# Reshaping an antibody against an Hpt domain

The target is an Hpt domain-containing protein from an uncultured Blautia species, possibly just one domain of it. The site is a largely helical surface mixing aromatic, polar and charged side chains, and the binder is an antibody Fv.

Target: MTLEELYQEIGGNYHDIQERLRKEERIQKFVLLFLKDNSYQDFIQAMENGNTEEAFRVIHTLKGACMNLSFDALYQVSSEITEAIWYGKRT

Starting design: VH: EVQLVESGGGLVQPGGSLRLSCAASEITFSKYVMRWVRQAPGKGLEWVSDINHLGNALYADSVKGRFSISRDNSKNTMYLQMSDLRAEDTAVYYCARDSGSSLREKDVWGQGTTVTVSS VL: DIQMTQSPASLSASVGDRVTISCQASQDVSFEVNWYQHKPGRAPKLLIFDAMLLQTGVPSRFSGSGSGTHFTLTISSLQPEDIATYYCLQSWTTNRTFGGGTKVEIK

Here is the predicted structure of the unmutated complex.
């Protein structure tokens, strides 16, 4: 699977990340680091344990990663989850 | 085009109350965080309050306990109930529909309504 | 309370100049900083959200960067219509706070 095909499948913006990072090997390096991350499992475990603070930390970190990699669809979803926890946690 | 129109500003005495309204000219309030921002004469912008799509609210410490934000999504209208008004509450009050996490939607602002708290 | 300190308070530059405005947070606010443009007699306008993302319809000469406690707004080539006061806003805490603003003028 090419990087462009990956971005298309996950609803990312491959043109945007090419403009920012320029080199395909640099994009591939950061994508591979992202794929090794356990954020989804960590988020699910924190939610199952009732640990809202950890759940917020994990999903907010994921939002930042998606922003930096131009994973637009995942950025939107992680932003929505972050906001939902934010209002509940802080009131 | 989406427009927000504030209303309800005016002259009020210290200790008094006002209710500000923010109405959309088009239909879609229900998905968005709505916001009040104010600017006192000769000062910068000051955040006042946010309300999310579920009606959960955040308030600036300076207004907590005195102001109450609410929304009626069926009328595409947001309200700011201001009580125990003080001279430092004198400002132009803007409402806004926050763009939130949307990469493709613009924020939308009203043109402001003026509140003057004076004896 | 998180204090957002902007610098400079005002600046004057020529058309075509590169302009940089700074915002310093008193605590770590991650990337939860927005930049707004405010012209007298007009409503504020969002330029940049989440420190670096350009709002729809904002000219590409505007860019943002930073995380943690230090953030910048850059105008790569100042235009006459960019005369305004610019504000940063942190949204990390429930008491959201604006910076004091930076007035930008054309020489």
């Amino acid at each position: 699977m090419t990087l462009e095909e990956l971005y298309q499948e996950i609803g990312g913006n491959y043109h945007d990340i090419q403009e920012r990072l320029r080199k395909e090997e640099r994009i591939q390096k950061f994508v591979l680091l992202f794929l090794k991350d356990n954020s989804y499992q960590d988020f699910i475990q924190a939610m199952e344990n009732g640990n809202t603070e950890e759940a917020f930390r994990v999903i907010h970190t994921l939002k930042g990663a998606c922003m930096n990699l131009s994973f637009d669809a995942l950025y939107q979803v992680s932003s929505e989850i972050t906001e939902a926890i934010w209002y509940g946690k802080r009131t | 085009e989406v427009q927000l129109v504030e209303s309800g500003g005016g002259l009020v005495q210290p200790g008094g109350s006002l209710r500000l309204s923010c109405a959309a000219s088009e239909i879609t309030f229900s998905k968005y965080v709505m916001r009040w921002v104010r600017q006192a004469p000769g000062k910068g912008l000051e955040w006042v309050s946010d309300i999310n799509h579920l009606g959960n609210a955040l308030y600036a410490d300076s207004v907590k306990g005195r102001f109450s934000i609410s929304r009626d999504n069926s009328k595409n209208t947001m309200y700011l109930q201001m009580s125990d008004l003080r001279a430092e509450d004198t400002a132009v009050y803007y409402c806004a529909r926050d763009s939130g996490s949307s990469l493709r939607e613009k924020d939308v602002w009203g043109q402001g309504t003026t509140v003057t708290v004076s004896s | 309370d998180i204090q957002m300190t902007q610098s400079p308070a005002s600046l004057s530059a020529s058309v075509g100049d590169r302009v940089t405005i700074s915002c310093q947070a008193s605590q770590d606010v991650s990337f939860e900083v927005n930049w707004y443009q405010h012209k007298p007699g007009r409503a504020p306008k969002l330029l940049i959200f989440d420190a670096m993302l350009l709002q729809t319809g904002v000219p590409s000469r505007f860019s943002g960067s930073g995380s943690g406690t230090h953030f910048t707004l850059t105008i790569s080539s100042l235009q006459p219509e960019d005369i305004a006061t610019y504000y940063c806003l942190q949204s990390w805490t429930t008491n959201r706070t604006f910076g004091g603003g930076t007035k930008v003028e054309i020489k």

Nothing here is measured at the bench: every structure and every effect on binding is computed. Antibody residues carry H: or L: for the heavy or light chain and are numbered sequentially along each; target residues have no prefix. Each trial modifies the incumbent, the best design so far, and is compared with it.

## Trial 1

The swaps are H:leucine 103 to phenylalanine, L:phenylalanine 31 to leucine and L:phenylalanine 49 to leucine. H:Leu103 packs on Asp72 and Tyr75, L:Phe31 on His60, Lys63, Gly64 and Met67, and L:Phe49 on Tyr75.

Predicted binding worsens sharply, and no reliable pose emerges. Leucine may be a poor substitute for the flat rings, but any of the three swaps could be responsible.

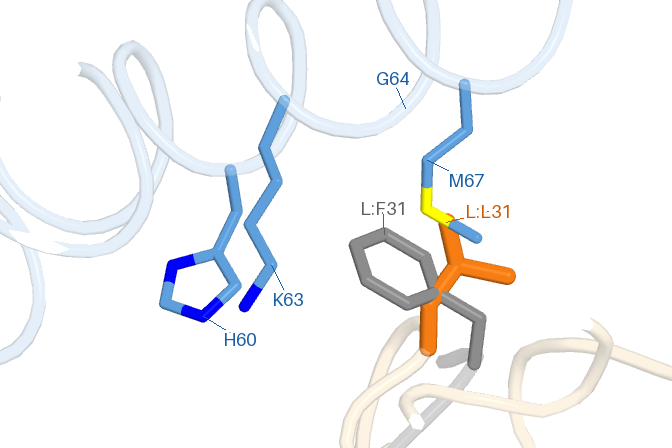
L:Phe31 to leucine beside His60, Lys63, Gly64 and Met67, with the old side chain gray, the new one orange and target residues blue. The close-ups each come from a single predicted structure, whose polar contacts are dashed; only those that persist from model to model count as bonds in the text.

## Trial 2

Next come H:serine 102 to threonine, L:serine 30 to tryptophan and L:serine 91 to isoleucine. These serines only graze Gln76, His60 and Trp86, respectively.

The variant is expected to bind more weakly than the incumbent. Its placement is uncertain, though added bulk may crowd the interface's edge.

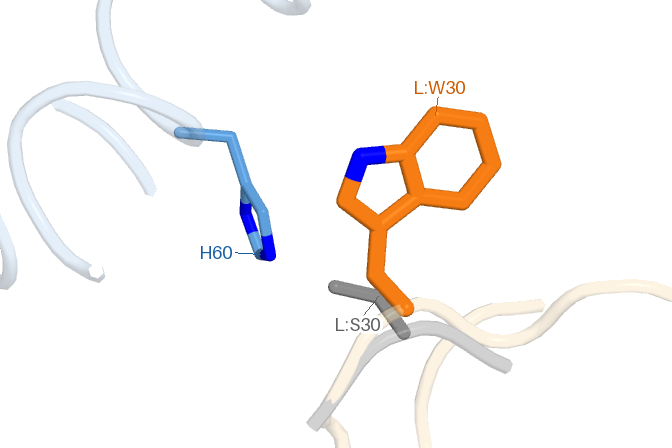
L:Ser30 to tryptophan near His60.

## Trial 3

The binder is changed by H:asparagine 52 to leucine, L:phenylalanine 31 to tyrosine and L:leucine 53 to isoleucine. H:Asn52 rests on Tyr87, L:Phe31 on the His60–Met67 stretch, and L:Leu53 on Met67 and Tyr75.

What follows is a large predicted impairment. Without a dependable pose, the contacts cannot say which swap is costly.

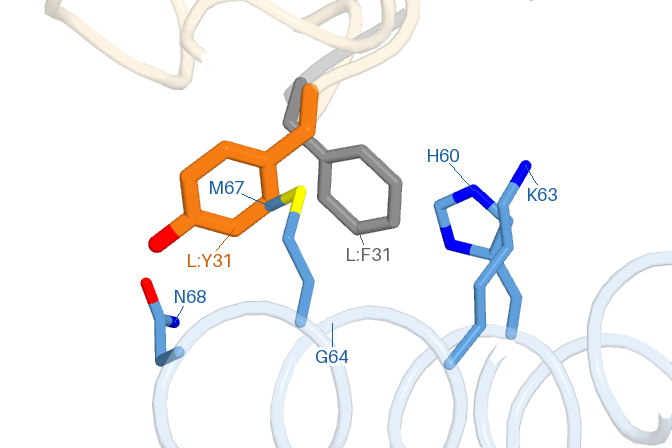
L:Phe31 to tyrosine, overlaid on the earlier pose, with His60, Lys63, Gly64, Met67 and Asn68.

## Trial 4

Here the swaps are H:serine 101 to leucine, L:aspartate 50 to threonine and L:serine 91 to asparagine. H:Ser101 makes a backbone hydrogen bond with Gln76, L:Asp50 salt-bridges Lys63 and hydrogen-bonds Tyr75, and L:Ser91 brushes Trp86.

Modelled binding falls steeply, with no settled pose. Threonine cannot form the salt bridge, which makes it a plausible contributor.

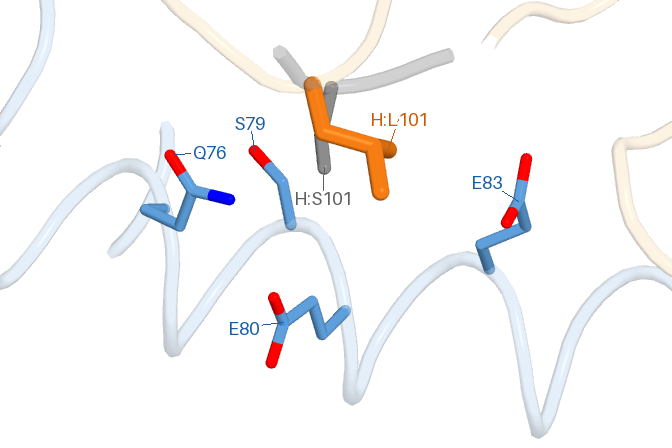
H:Ser101 to leucine near Gln76, Ser79, Glu80 and Glu83.

## Trial 5

This variant takes H:leucine 58 to phenylalanine, H:serine 101 to glycine and L:serine 91 to glycine. The old residues pack on Tyr87, bond to Gln76 through the backbone, and skim Trp86, respectively.

It is predicted to bind far more weakly and cannot be placed with confidence. The glycines may loosen both third loops, or the ring may fit poorly.

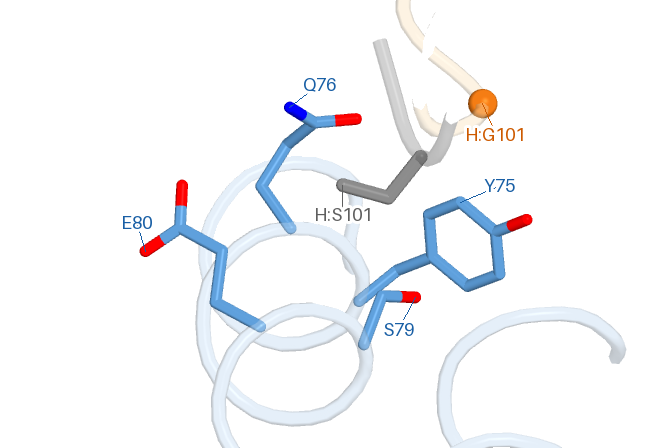
H:Ser101 to glycine, overlaid on the earlier pose, with Tyr75, Gln76, Ser79 and Glu80.

## Trial 6

The swaps are H:asparagine 52 to alanine, L:methionine 52 to arginine and L:threonine 94 to valine. H:Asn52 lies on Tyr87 and L:Met52 on Met67, while L:Thr94 just reaches Arg90.

The result is a large predicted enhancement, and this becomes the incumbent. H:Ala52 still touches Tyr87, which gains a hydrogen bond from H:Asp50. L:Arg52 packs on Arg20 and Met67 and hydrogen-bonds the Met67 backbone, despite the like charge of Arg20. L:Val94 packs on Arg90, H:Asn56 picks up Thr91, and L:Glu32 loses Trp86.

The small alanine may let Tyr87 settle where leucine perhaps did not, while arginine anchors the other end. The credit belongs to the set.

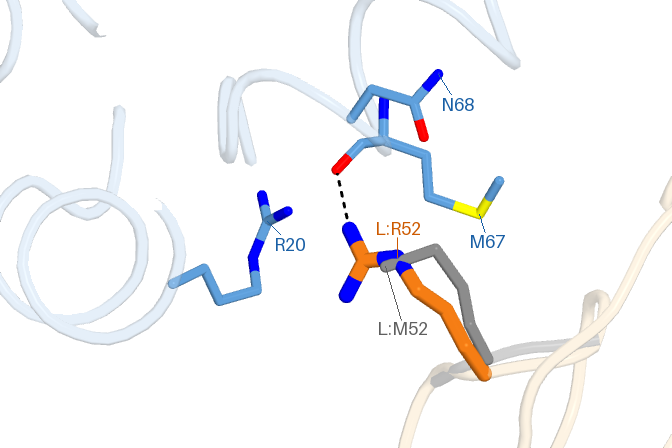
L:Met52 to arginine beside Arg20, Met67 and Asn68.

## Trial 7

Now come L:arginine 52 to tyrosine, L:leucine 53 to tryptophan and L:arginine 96 to serine. L:Arg52 contacts Arg20 and Met67, L:Leu53 covers Met67 and Tyr75, and L:Arg96 hydrogen-bonds Tyr87.

Computed binding drops heavily, leaving no trustworthy pose. Two adjacent rings may overfill the space around Met67, and serine is probably too short to reach Tyr87.

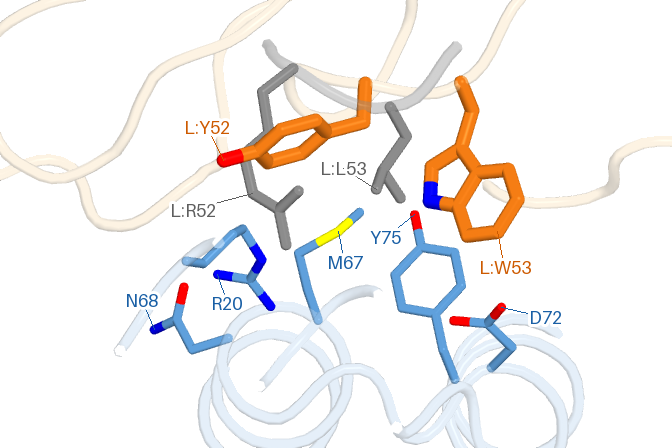
L:Leu53 to tryptophan and L:Arg52 to tyrosine, with Arg20, Met67, Asn68, Asp72 and Tyr75.

## Trial 8

The swaps are H:valine 33 to isoleucine, H:serine 101 to lysine and L:leucine 53 to phenylalanine. H:Val33 packs on Tyr87 and L:Leu53 on Met67 and Tyr75. In the incumbent, H:Ser101 hydrogen-bonds Lys63 and Ser79 and leans on Tyr75.

Much weaker binding is expected. Both hydrophobic replacements keep their partners. H:Lys101 trades the serine's contacts for a salt bridge to Glu83, but sits near the equally positive Lys63. Taken with the leucine and glycine variants, this suggests the position suits something small and polar.

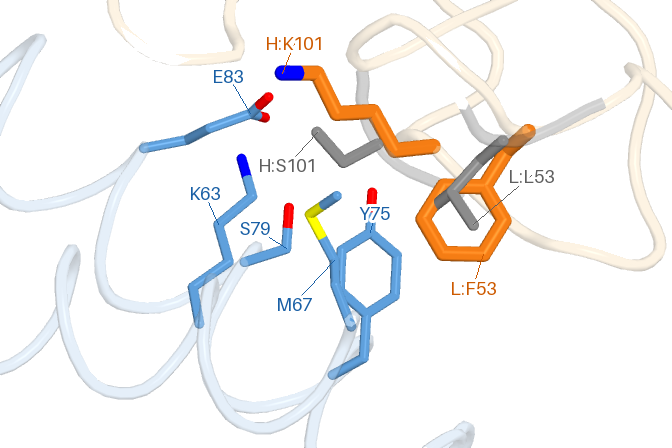
H:Ser101 to lysine and L:Leu53 to phenylalanine, with Lys63, Met67, Tyr75, Ser79 and Glu83.

## Trial 9

The binder receives H:histidine 53 to serine, H:aspartate 107 to alanine and L:phenylalanine 31 to tyrosine. Neither heavy-chain residue has a steady target contact; L:Phe31 packs on His60, Lys63, Gly64 and Met67.

Predicted binding improves, and all three swaps carry forward. The heavy-chain replacements still make no steady contact. L:Tyr31 keeps the packing and adds hydrogen bonds to His60 and to the backbones of His60 and Gly64. Elsewhere, H:Ser101 gains a backbone bond with Ser79, H:Arg104 meets Gln76, L:Asp50 meets Met67, and H:Asp98 no longer sits near the like charge of Glu83.

The hydroxyl is an attractive explanation, but the same swap appeared in trial 3, so its companions or background evidently matter.

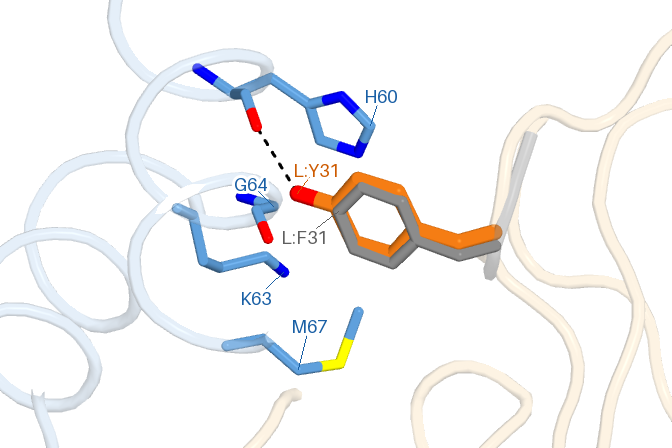
L:Phe31 to tyrosine against His60, Lys63, Gly64 and Met67.

## Trial 10

The swaps are H:leucine 54 to glutamine, H:leucine 58 to isoleucine and L:threonine 93 to serine. H:Leu54 has no lasting contact, H:Leu58 packs on Tyr87, and L:Thr93 grazes Trp86.

The variant is predicted to bind more strongly and takes over as incumbent. H:Ile58 spans Trp86, Tyr87 and Arg90, and L:Val94 now also packs on Trp86. H:Gln54 and L:Ser93 remain as peripheral as their predecessors. Isoleucine's branching may fit this patch better, though it is not tested alone.

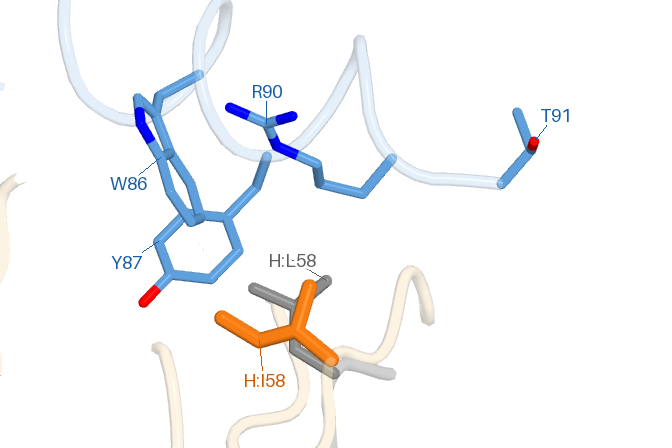
H:Leu58 to isoleucine beside Trp86, Tyr87, Arg90 and Thr91.

## Trial 11

Next are H:asparagine 56 to tryptophan, H:leucine 103 to arginine and L:tryptophan 92 to isoleucine. H:Asn56 packs on Tyr87 and hydrogen-bonds the Tyr87 and Arg90 backbones. H:Leu103 covers Asp72 and Tyr75, with a backbone bond to Gln76. L:Trp92 lies on Phe56 and His60.

What follows for modelled binding is impairment. H:Trp56 packs on Tyr87, Gly88 and Thr91 without the hydrogen bonds. H:Arg103 instead salt-bridges Glu83, and L:Ile92 makes only a backbone bond with Trp86. H:Ile58 loses Arg90 and L:Asp50 loses Met67. The new contacts apparently do not repay those surrendered.

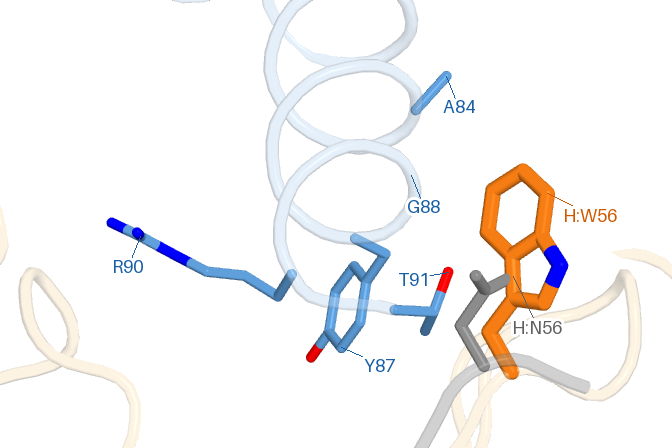
H:Asn56 to tryptophan near Tyr87, Gly88, Arg90 and Thr91.

## Trial 12

The swaps are H:serine 102 to asparagine, H:leucine 103 to proline and L:tyrosine 31 to phenylalanine. H:Ser102 brushes Gln76, H:Leu103 engages Asp72, Tyr75 and Gln76, and L:Tyr31 adds hydrogen bonds at His60 and Gly64 to its packing.

Predicted binding worsens. H:Asn102 packs on Gln76, but H:Pro103 retains only Tyr75. L:Phe31 packs as before without hydrogen bonds, and L:Asp50 loses Met67. This fits a useful hydroxyl, although proline, which lacks a backbone NH, could equally be responsible.

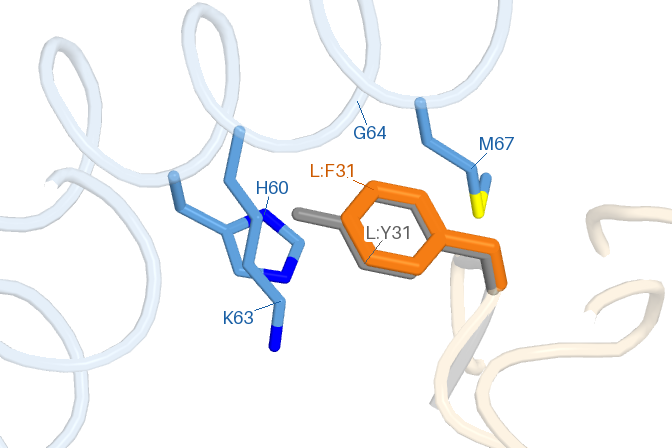
L:Tyr31 to phenylalanine against His60, Lys63, Gly64 and Met67.

## Trial 13

This variant takes H:aspartate 50 to leucine, H:glycine 100 to serine and L:tryptophan 92 to glutamine. H:Asp50 packs on and hydrogen-bonds Tyr87, H:Gly100 skims Tyr75, and L:Trp92 covers Phe56 and His60.

Far weaker binding is expected. H:Leu50 packs without the hydrogen bond, H:Ser100 makes only glancing contacts, and L:Gln92 makes no steady ones. H:Asn56 gains Thr91 and H:Ser101 bonds to Glu83, but H:Val33 loses Glu83, H:Ile58 loses Arg90, and the L:Glu32–Lys63 salt bridge breaks. As in trial 11, losing the broad indole ring probably contributes.

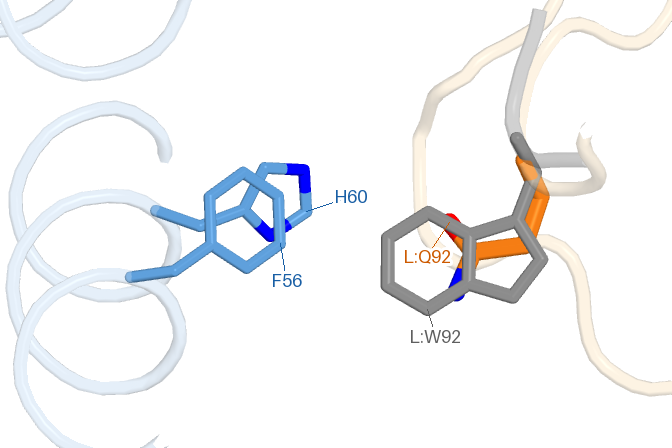
L:Trp92 to glutamine near Phe56 and His60.

## Trial 14

The binder is changed by H:aspartate 50 to tyrosine, L:serine 93 to valine and L:arginine 96 to methionine. H:Asp50 and L:Arg96 both hydrogen-bond Tyr87; L:Arg96 also packs on Trp86, which L:Ser93 merely grazes.

A severe predicted impairment follows, with no convincing pose. Replacing both of these polar partners of Tyr87 at once is a likely cause.

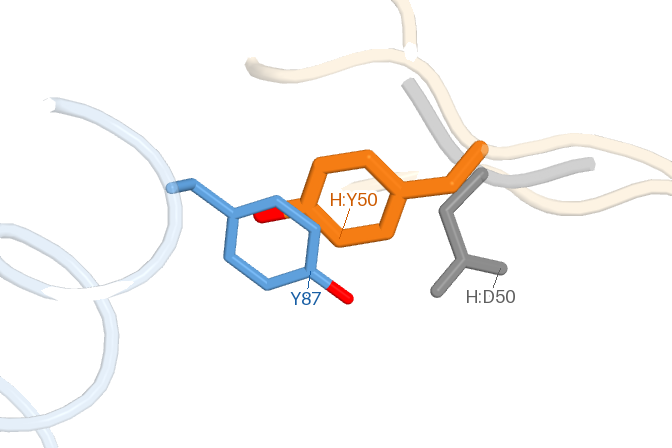
H:Asp50 to tyrosine, overlaid on the earlier pose, beside Tyr87.

## Trial 15

The swaps are H:aspartate 50 to glutamate, L:tyrosine 31 to isoleucine and L:arginine 52 to leucine. The old residues hydrogen-bond Tyr87, His60 and Gly64, and the Met67 backbone, respectively, and each also packs.

Computed binding worsens greatly, and the pose is unresolved. The aliphatic side chains cannot hydrogen-bond, and glutamate may be too long despite keeping the charge.

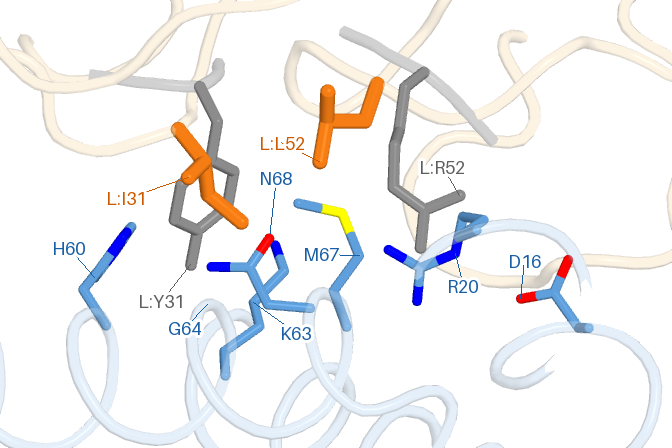
L:Tyr31 to isoleucine and L:Arg52 to leucine, with Arg20, His60, Lys63, Gly64 and Met67.

## Trial 16

Here the swaps are H:serine 102 to asparagine, L:glutamate 32 to methionine and L:aspartate 50 to threonine. H:Ser102 brushes Gln76. Both acids salt-bridge Lys63, with L:Glu32 also engaging His60 and L:Asp50 engaging Met67 and Tyr75.

The variant is predicted to bind far more weakly and finds no reliable placement. Lys63 is left without either countercharge, which probably matters, echoing trial 4.

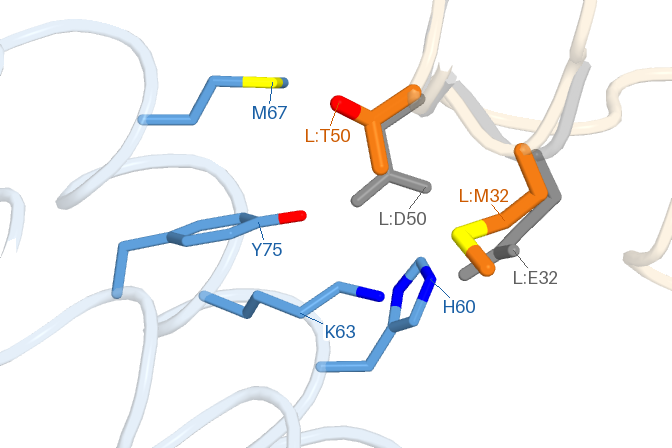
L:Asp50 to threonine and L:Glu32 to methionine, overlaid on the earlier pose, with His60, Lys63, Met67 and Tyr75.

## What the target wants

The best design comes from trial 10 and combines the swaps of trials 6, 9 and 10. It has a confidently modelled interface and is predicted to bind far better than the start.

Final design: VH: EVQLVESGGGLVQPGGSLRLSCAASEITFSKYVMRWVRQAPGKGLEWVSDIASQGNAIYADSVKGRFSISRDNSKNTMYLQMSDLRAEDTAVYYCARDSGSSLREKAVWGQGTTVTVSS VL: DIQMTQSPASLSASVGDRVTISCQASQDVSYEVNWYQHKPGRAPKLLIFDARLLQTGVPSRFSGSGSGTHFTLTISSLQPEDIATYYCLQSWSVNRTFGGGTKVEIK

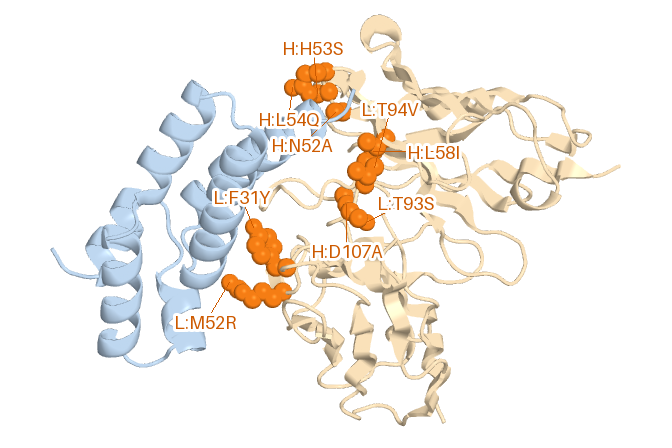
The final complex, with the target pale blue, the binder pale orange and side chains that differ from the start as orange spheres.

Because swaps always come in threes, each positional preference is an inference. Around His60, Lys63 and Met67, the predictions favor a ring at L:31, preferably tyrosine, and acids at L:32 and L:50 to pair with Lys63. Tryptophan at L:92 covers Phe56 and His60, and arginine at L:52 reaches the Met67 backbone.

Around Tyr75 and Gln76, they favor leucines at L:53 and H:103, phenylalanine at L:49 and a small, polar serine at H:101. At Trp86, Tyr87 and Arg90, they favor hydrogen bonds from H:Asp50, H:Asn56 and L:Arg96, framed by compact hydrophobic residues: H:Val33, H:Ala52, H:Ile58 and L:Val94.

The predictions argue against crowding these patches with new large rings, neutralizing the partners of Lys63, trading hydrogen bonds for plain packing, or giving up established contacts for a salt bridge to Glu83.